# A nanobody against the helix and loops of a glutaredoxin family protein

The starting design was a nanobody (VHH) that lay along a helix of its target, a glutaredoxin family protein, with CDR2 reaching over to the neighbouring loops. All structures and binding outcomes described here were predicted by computation, and none came from an assay.

Target sequence: MANIQHVEGQDKGKVLIYTLSTCSWCKKTKRLLKDLKVAYDYIDVDLEDMEEQDRLELIIMKFNPRASFPTIVINDTESINGYKPREIKERFK

Starting nanobody sequence: QLQLVESGGGLVQAGGSMRLSCAASRNATFISMGWHRQAPGKQRELVAKILSSHLMYADSVKGRFTISRDNTKNTVYLQMNSLKVEDTAVYYCAALSRSTALRYWGQGTQVTVSS

Predicted complex (target, then binder):
């Protein structure tokens, strides 16, 4: 099972972010969501073991064909693929 | 059939360098490509991986090993510097295919670091 971390905020739907712990765009995305006070969960994929990383990569690919980071999945159905501050602000305003 | 073929292994003195290569037998789209290793009596472990454009390294090799990929994204390299006896292992190339959703493994190449 993946290690899901929770960040408190306003409930704007189910927000799950796939990140890498060393990725600067991932850090900027987490900062932006915290500034917007949006509740979200995240998984640092690089901190998971090998089998879990493979599973997560395949899940990410379903939303983001390039499997790039970050991938922000909203309500298990839509995604914002990458650090896109204008799109993120609009979606969670 | 898609196969991954490693090359570049062998015997090297501690402190030396070695470069491993791994090529896919045909063009494919890989989400990730990387290197794992297995020393005698130990479990196979991740050494380095390229996931999309991000590079990941095991703590034991950070600063000594560099992973890279060619422009076709079907060949991955591992540059190993400052080699230690503890780096002795069979090194396996691995890649996760987007089209098949399968992980492919190479046959492995032996790296032996002598003191």
């Amino acid at each position: 099972m993946a290690n899901i971390q929770h960040v408190e905020g306003q409930d704007k739907g189910k927000v799950l972010i796939y990140t890498l712990s060393t990725c600067s765009w991932c850090k900027k995305t987490k900062r932006l969501l915290k500034d917007l006070k949006v509740a979200y969960d995240y998984i640092d994929v690089d901190l998971e073991d090998m089998e879990e990383q493979d599973r997560l990569e395949l899940i990410i690919m379903k939303f983001n064909p390039r499997a790039s980071f970050p991938t922000i999945v909203i309500n298990d159905t839509e995604s914002i693929n990458g650090y896109k501050p204008r799109e993120i602000k609009e979606r969670f305003k | 059939q898609l196969q991954l073929v490693e090359s570049g292994g062998g015997l090297v003195q501690a402190g030396g360098s070695m470069r491993l290569s791994c090529a896919a037998s045909r063009n494919a789209t890989f989400i990730s490509m990387g290197w794992h290793r297995q020393a005698p009596g130990k479990q196979r472990e991740l050494v380095a991986k390229i996931l999309s454009s991000h590079l990941m390294y095991a703590d034991s090799v950070k600063g000594r090993f560099t992973i890279s990929r060619d422009n076709t994204k079907n060949t991955v390299y591992l540059q190993m510097n400052s080699l230690k006896v503890e780096d002795t292992a069979v090194y396996y190339c691995a890649a996760l295919s987007r089209s098949t959703a399968l992980r492919y493994w190479g046959q492995g190449t032996q790296v032996t670091v002598s003191s």

Numbering is sequential along each chain and follows no antibody scheme. At the target helix, binder K49 formed a salt bridge with E57 and a hydrogen bond with Q53, and binder S32 also hydrogen-bonded to E57. Binder R103 paired with target D54 and joined framework residues H36 and W105 around target M50. Farther along, binder L96 lay against target E57 and L58, while binder I31 and R98 met target M61.

In CDR2, L51 spanned target E57 and F69, and S52 hydrogen-bonded to the backbone of target R66. Binder H54 sat among target L20, C23 and F69, and binder M56 rested on target D46.

## The target loops and the helix around M61

The L51I+R98N variant had far higher predicted affinity than the start. In CDR2, isoleucine kept the leucine's contacts with target E57 and F69 and added A67. In CDR3, asparagine stayed on target M61 but no longer reached P65. Binder I31 also gained target E57, while binder L96 lost target L58. A closer fit at position 51 was a plausible cause, although neither substitution was tried alone. This became the working design.

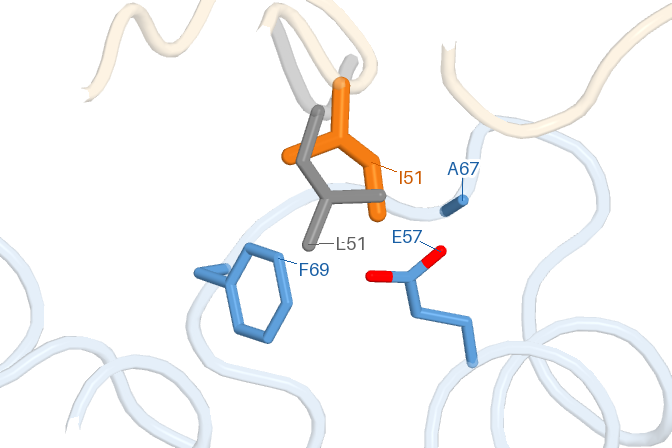
L51I beside target E57, A67 and F69, with the old side chain in gray, the new one in orange and target residues in blue. Here and below, any dashes link polar atoms that lie close in one sampled model; some don't hold up in repeat predictions, and the text doesn't count them.

For S52R+L96V, computed affinity was greatly diminished versus the working design. Binder S52 had bonded to the backbone of target R66, and binder L96 had lain against target D54 and E57, but the new design could not be placed reliably. Arginine may have crowded the loop, or valine may have fallen short of the helix. The pair was dropped.

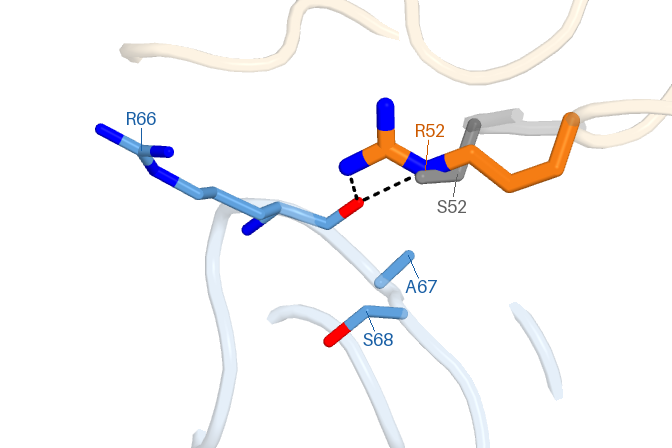
S52R with target R66, A67 and S68.

Had H54M been adopted, the target would have been held about as tightly, by prediction. Methionine preserved this CDR2 position's contacts with target L20 and C23 but gave up F69. A long, flexible side chain could apparently stand in for the ring on this mostly nonpolar patch. The working design kept histidine.

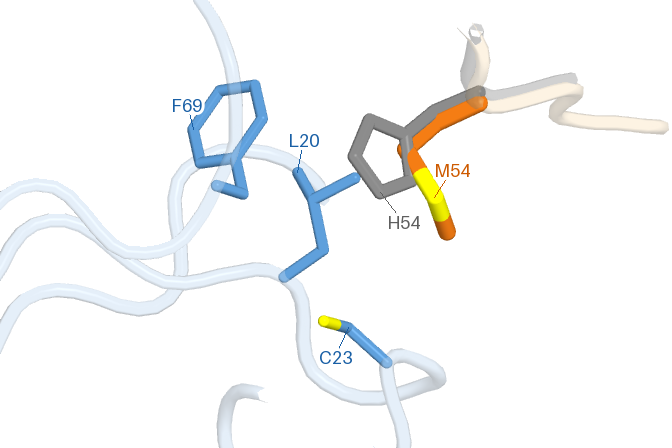
H54M among target L20, C23 and F69.

With I31A on the binder, modelled affinity decreased sharply. The CDR1 isoleucine had covered target E57, L58 and M61, and with alanine no dependable binding arrangement emerged. A lone methyl group was probably too little to cover this part of the helix, and I31 stayed.

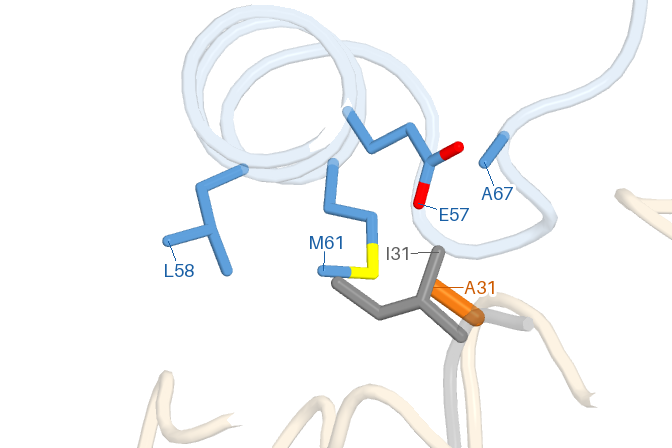
I31A facing target E57, L58, M61 and A67.

S97K+N98I left predicted affinity much diminished. In CDR3, S97 had only grazed target L58, and lysine found no lasting partner. Isoleucine at 98 met target M61 as asparagine had, while binder I31 lost target L58. These modest contact changes did not account for so large a fall or show which substitution caused it. Neither was kept.

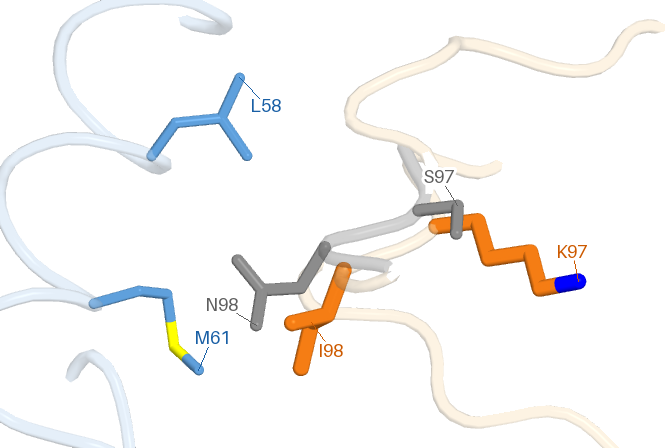
S97K+N98I near target L58 and M61.

Adopting L96N was expected to weaken the hold on the target greatly. The CDR3 leucine had rested against target D54 and E57, whereas the asparagine design had no well-defined position on the target. Even acidic residues offer carbon atoms for packing, and a shorter, polar side chain may have covered them poorly. Leucine remained.

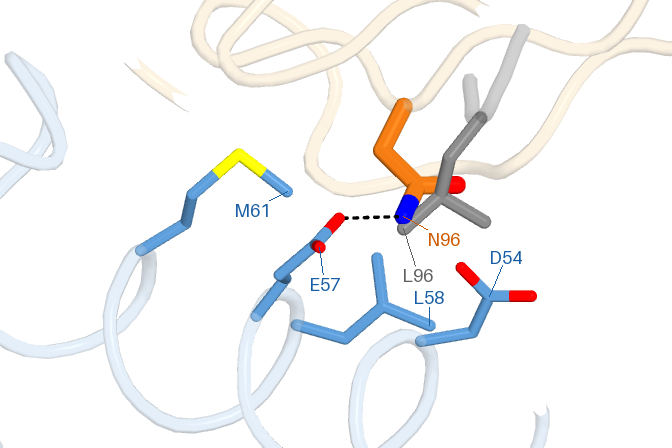
L96N alongside target D54, E57, L58 and M61.

## CDR2 and CDR3 on the acidic face

The I51F variant showed lower predicted affinity than the working design. Phenylalanine retained target E57, A67 and F69 and extended to I60. Binder S52 and L96 gained target A67 and L58, respectively, but binder M56 lost target D46, binder L96 lost target E57, and binder N98 lost target M61. The ring seemed to fit only by shifting the rest of the interface, and it was not kept.

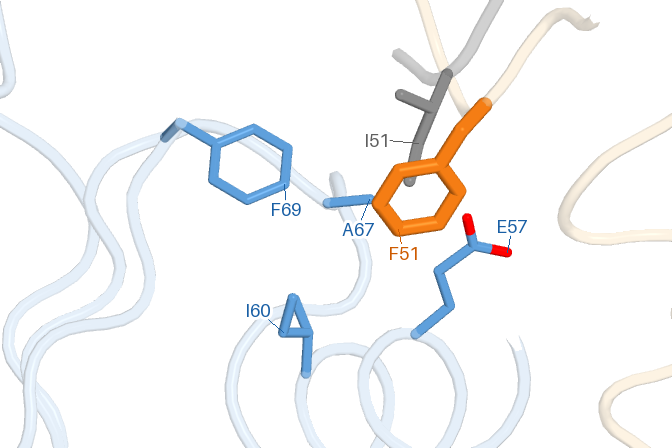
I51F with target E57, I60, A67 and F69.

With M56I, computed affinity improved, and the substitution entered the working design. Both side chains lay against target D46, but nearby binder H54 now formed a hydrogen bond to the backbone of target F69. The stiffer, branched isoleucine may have helped indirectly, by settling CDR2 where its histidine could make that bond.

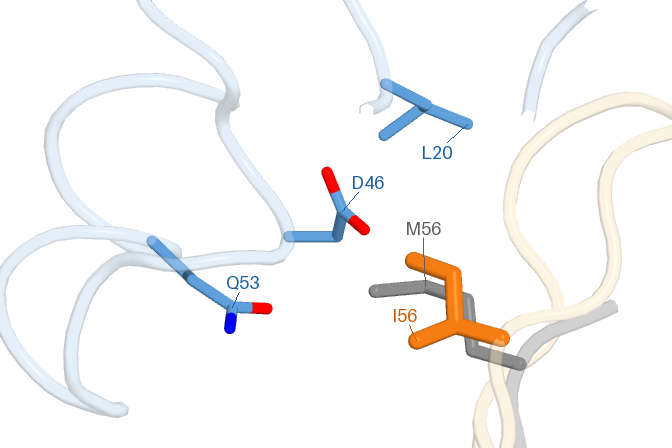
M56I near target L20, D46 and Q53.

Had K49Y+R103K been adopted, the predicted hold on the target would have been far weaker. Binder K49 had engaged target Q53 and E57, and binder R103 had engaged target M50 and D54. After the change, no convincing complex was found. Tyrosine removed a positive charge, while lysine kept one but lacked arginine's broad hydrogen-bonding group. Either could have mattered, and both were set aside.

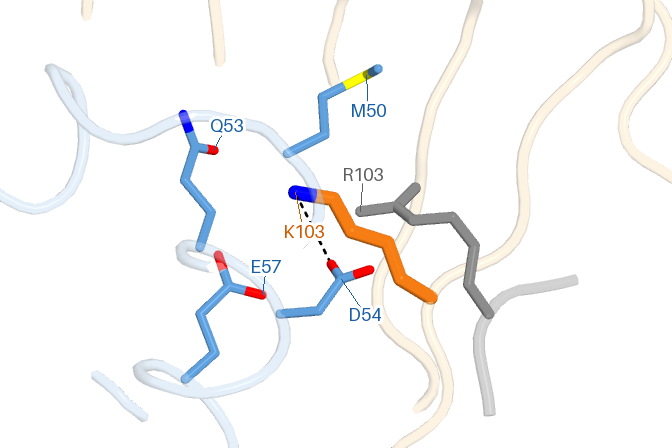
R103K beside target M50, Q53, D54 and E57.

Placing A101E on the binder increased modelled affinity, and it was carried forward. This CDR3 position touched target L58 both before and after, so the contacts did not explain the gain. The longer glutamate may have offered the leucine more surface while leaving its charge in water.

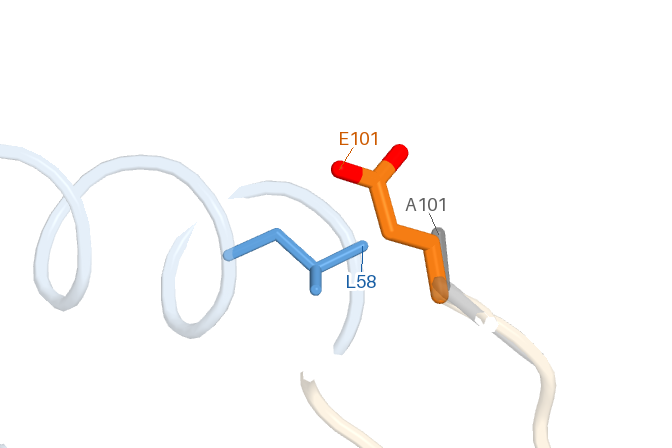
A101E next to target L58.

For I51V, predicted affinity was diminished versus the updated working design. Valine still met target E57 and F69 but no longer reached A67. Since it branches like isoleucine and is one carbon smaller, that extra carbon probably filled useful space between helix and loop. I51 was retained.

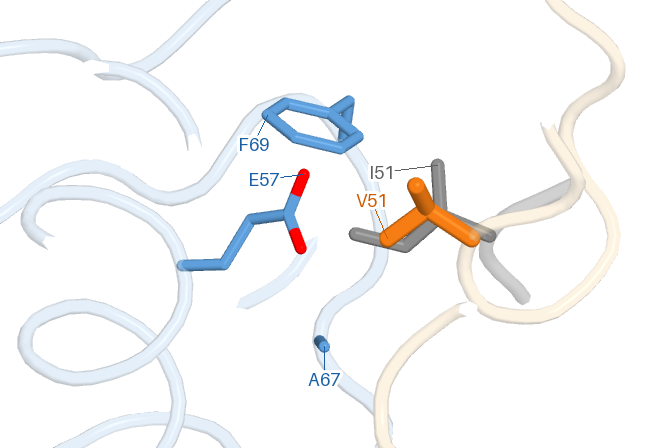
I51V with target E57, A67 and F69.

With R103Y in place, the target was expected to be held much more weakly. Tyrosine lay against target D54 and hydrogen-bonded to D54 and E57, but arginine's salt bridge to D54 and its contact with target M50 were gone. Binder I31 lost target E57 and L58, and binder L96 traded target D54 for L58. Neutral hydrogen bonds apparently could not replace what arginine supplied, and R103 stayed.

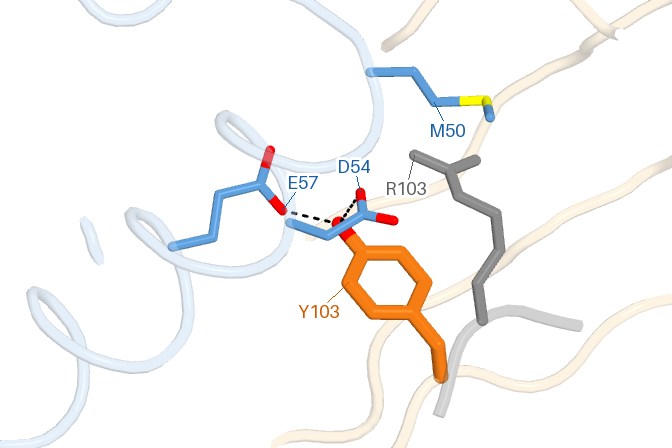
R103Y facing target M50, D54 and E57.

## CDR1 and CDR3 along the target helix

The I31V variant roughly matched the working design in predicted affinity. Valine kept target M61 but let go of E57 and L58, while binder L96 picked up target L58. Set beside the alanine result, this suggested that a compact, branched side chain against M61 was sufficient. The working design kept isoleucine.

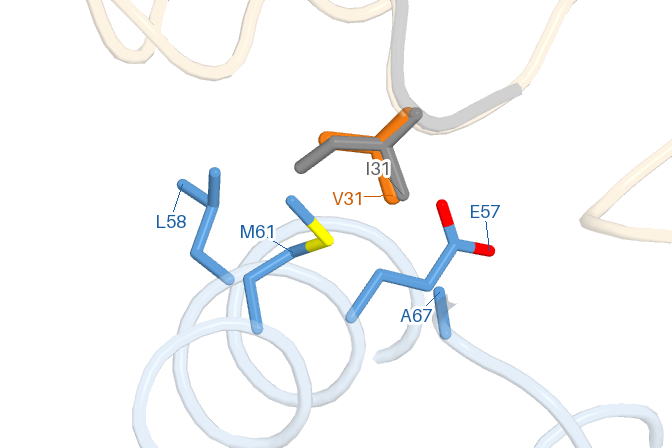
I31V beside target E57, L58, M61 and A67.

R103F left computed affinity greatly diminished and was not taken up. Phenylalanine touched target D54 and L58, with no salt bridge and no contact with M50. Binder I31 moved from target E57 and L58 to R66 and A67, and binder L96 again exchanged target D54 for L58. Both aromatic replacements thus pointed to the value of arginine's charge, its reach to target M50, or both.

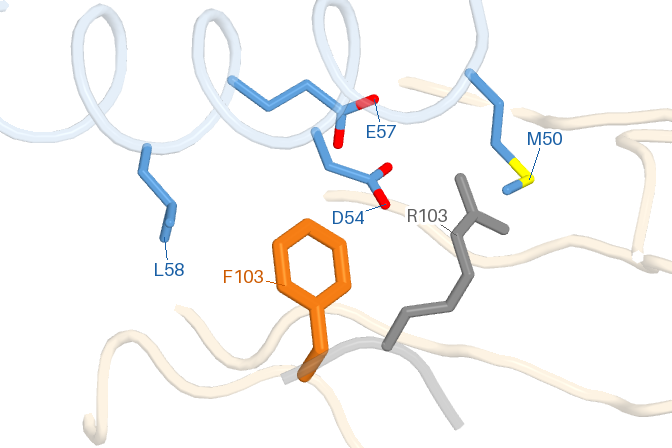
R103F with target M50, D54, E57 and L58.

## Between target E57 and the F69 loop

Adopting K49T+I51K was predicted to loosen the hold on the target severely, and the design could not be positioned with any certainty. Threonine lacked the length and charge with which binder K49 had engaged target Q53 and E57. Lysine at 51 put a charge where isoleucine had met nonpolar target A67 and F69. Moving the lysine along CDR2 may therefore have spoiled both sites, and the pair was dropped.

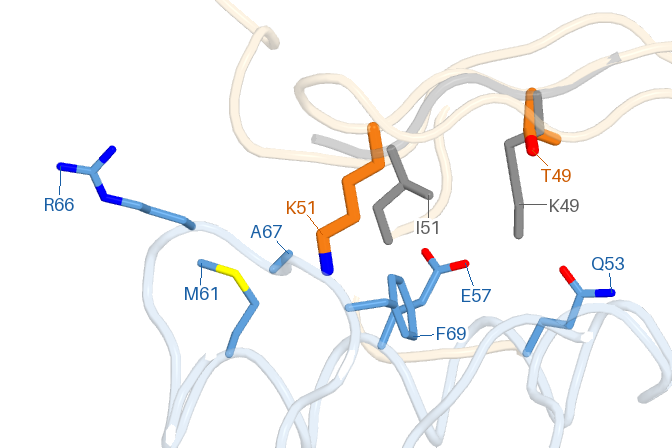
K49T+I51K laid onto the earlier design's pose, with target Q53, E57, M61, R66, A67 and F69.

With I31L on the binder, modelled affinity decreased. Leucine kept target E57, L58 and M61 and added A67, while binder L96 gained target L58, so lost contacts were not the explanation. Isoleucine and valine both branch at the beta carbon, next to the backbone, and that shape may have suited CDR1 better. I31 remained.

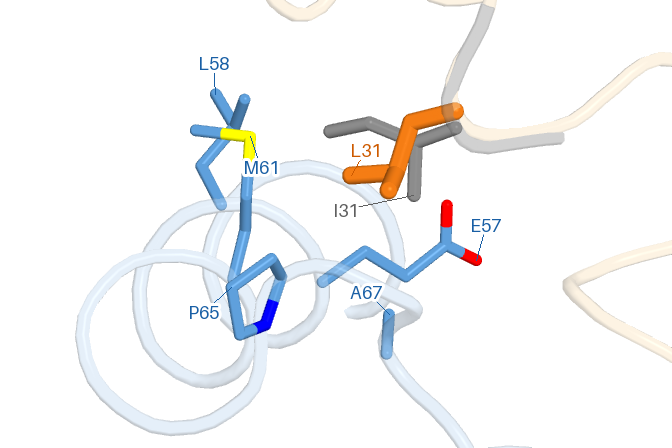
I31L among target E57, L58, M61, P65 and A67.

For H54T, predicted affinity fell far below that of the working design. Threonine kept target L20 but lost both the packing and the backbone hydrogen bond at target F69. Binder I51, S52 and I56 also lost target A67, S68 and D46, respectively. Since methionine had been tolerated earlier without touching F69, threonine's short reach and the wider loosening of CDR2 seemed the likelier causes. Histidine stayed.

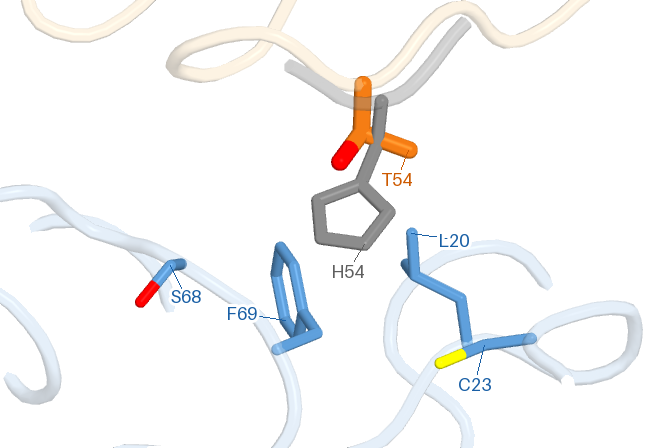
H54T near target L20, C23, S68 and F69.

Had I51M been adopted, the target would have been held far more weakly, according to the prediction. Methionine kept target E57 and F69 but reached V45 in place of A67. Valine had also lost A67 at a smaller cost, so methionine's flexible, unbranched shape probably added a penalty. It was not carried forward.

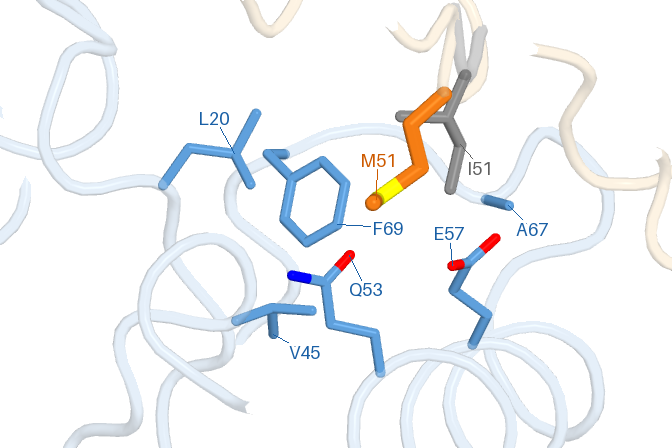
I51M with target L20, V45, Q53, E57, A67 and F69.

The K49H variant had lower computed affinity than the working design and was not kept. Histidine hydrogen-bonded to target E57, where lysine had made a salt bridge and also bonded to target Q53. Being shorter and mostly uncharged at neutral pH, histidine probably replaced only part of that interaction.

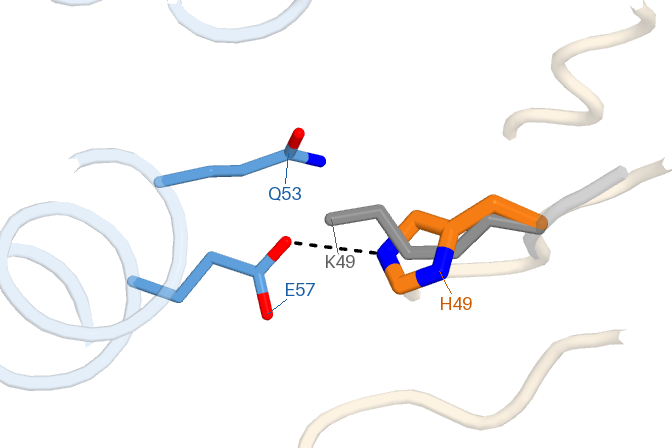
K49H facing target Q53 and E57.

## The interface as a whole

The best design overall carried L51I+M56I+R98N+A101E. Its predicted binding was far better than that of the start, and its interface was modelled with confidence.

Final nanobody sequence: QLQLVESGGGLVQAGGSMRLSCAASRNATFISMGWHRQAPGKQRELVAKIISSHLIYADSVKGRFTISRDNTKNTVYLQMNSLKVEDTAVYYCAALSNSTELRYWGQGTQVTVSS

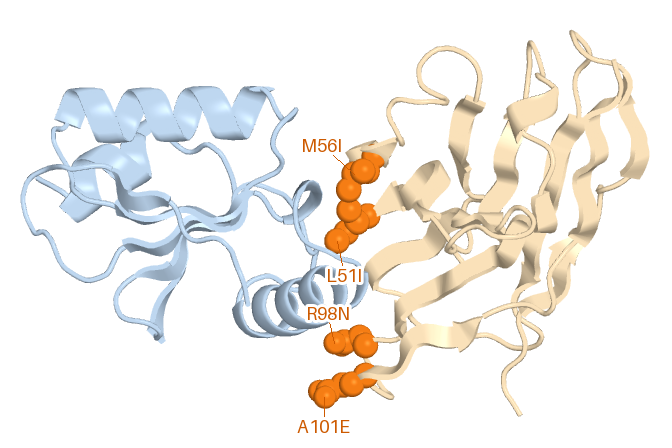
The whole final complex, with the target in pale blue, the binder in pale orange and the side chains that differ from the start as orange spheres.

The predictions favored long, positively charged side chains against the target's acidic helix: binder K49 for target Q53 and E57, and binder R103 for target D54 and M50. Around these they favored nonpolar side chains of particular shapes, namely isoleucine at 51 between target E57, A67 and F69, isoleucine or valine at 31 against target M61, and leucine at 96 along the helix. Binder position 54 suited histidine, or methionine where it was tried, beside target L20. Isoleucine at 56 and glutamate at 101 each helped, whereas asparagine at 98 was never assessed alone. Binder S32 and S52 kept their hydrogen bonds in the final design, and framework H36 and W105 still covered target M50.

The predictions disfavored replacing the binder's salt bridges with neutral rings, shortening position 31 to alanine or 54 to threonine, and putting polar asparagine at 96. Reaching additional target residues was no guarantee of improvement, as leucine at 31 and phenylalanine at 51 showed, and position 51 preferred isoleucine even to valine or methionine.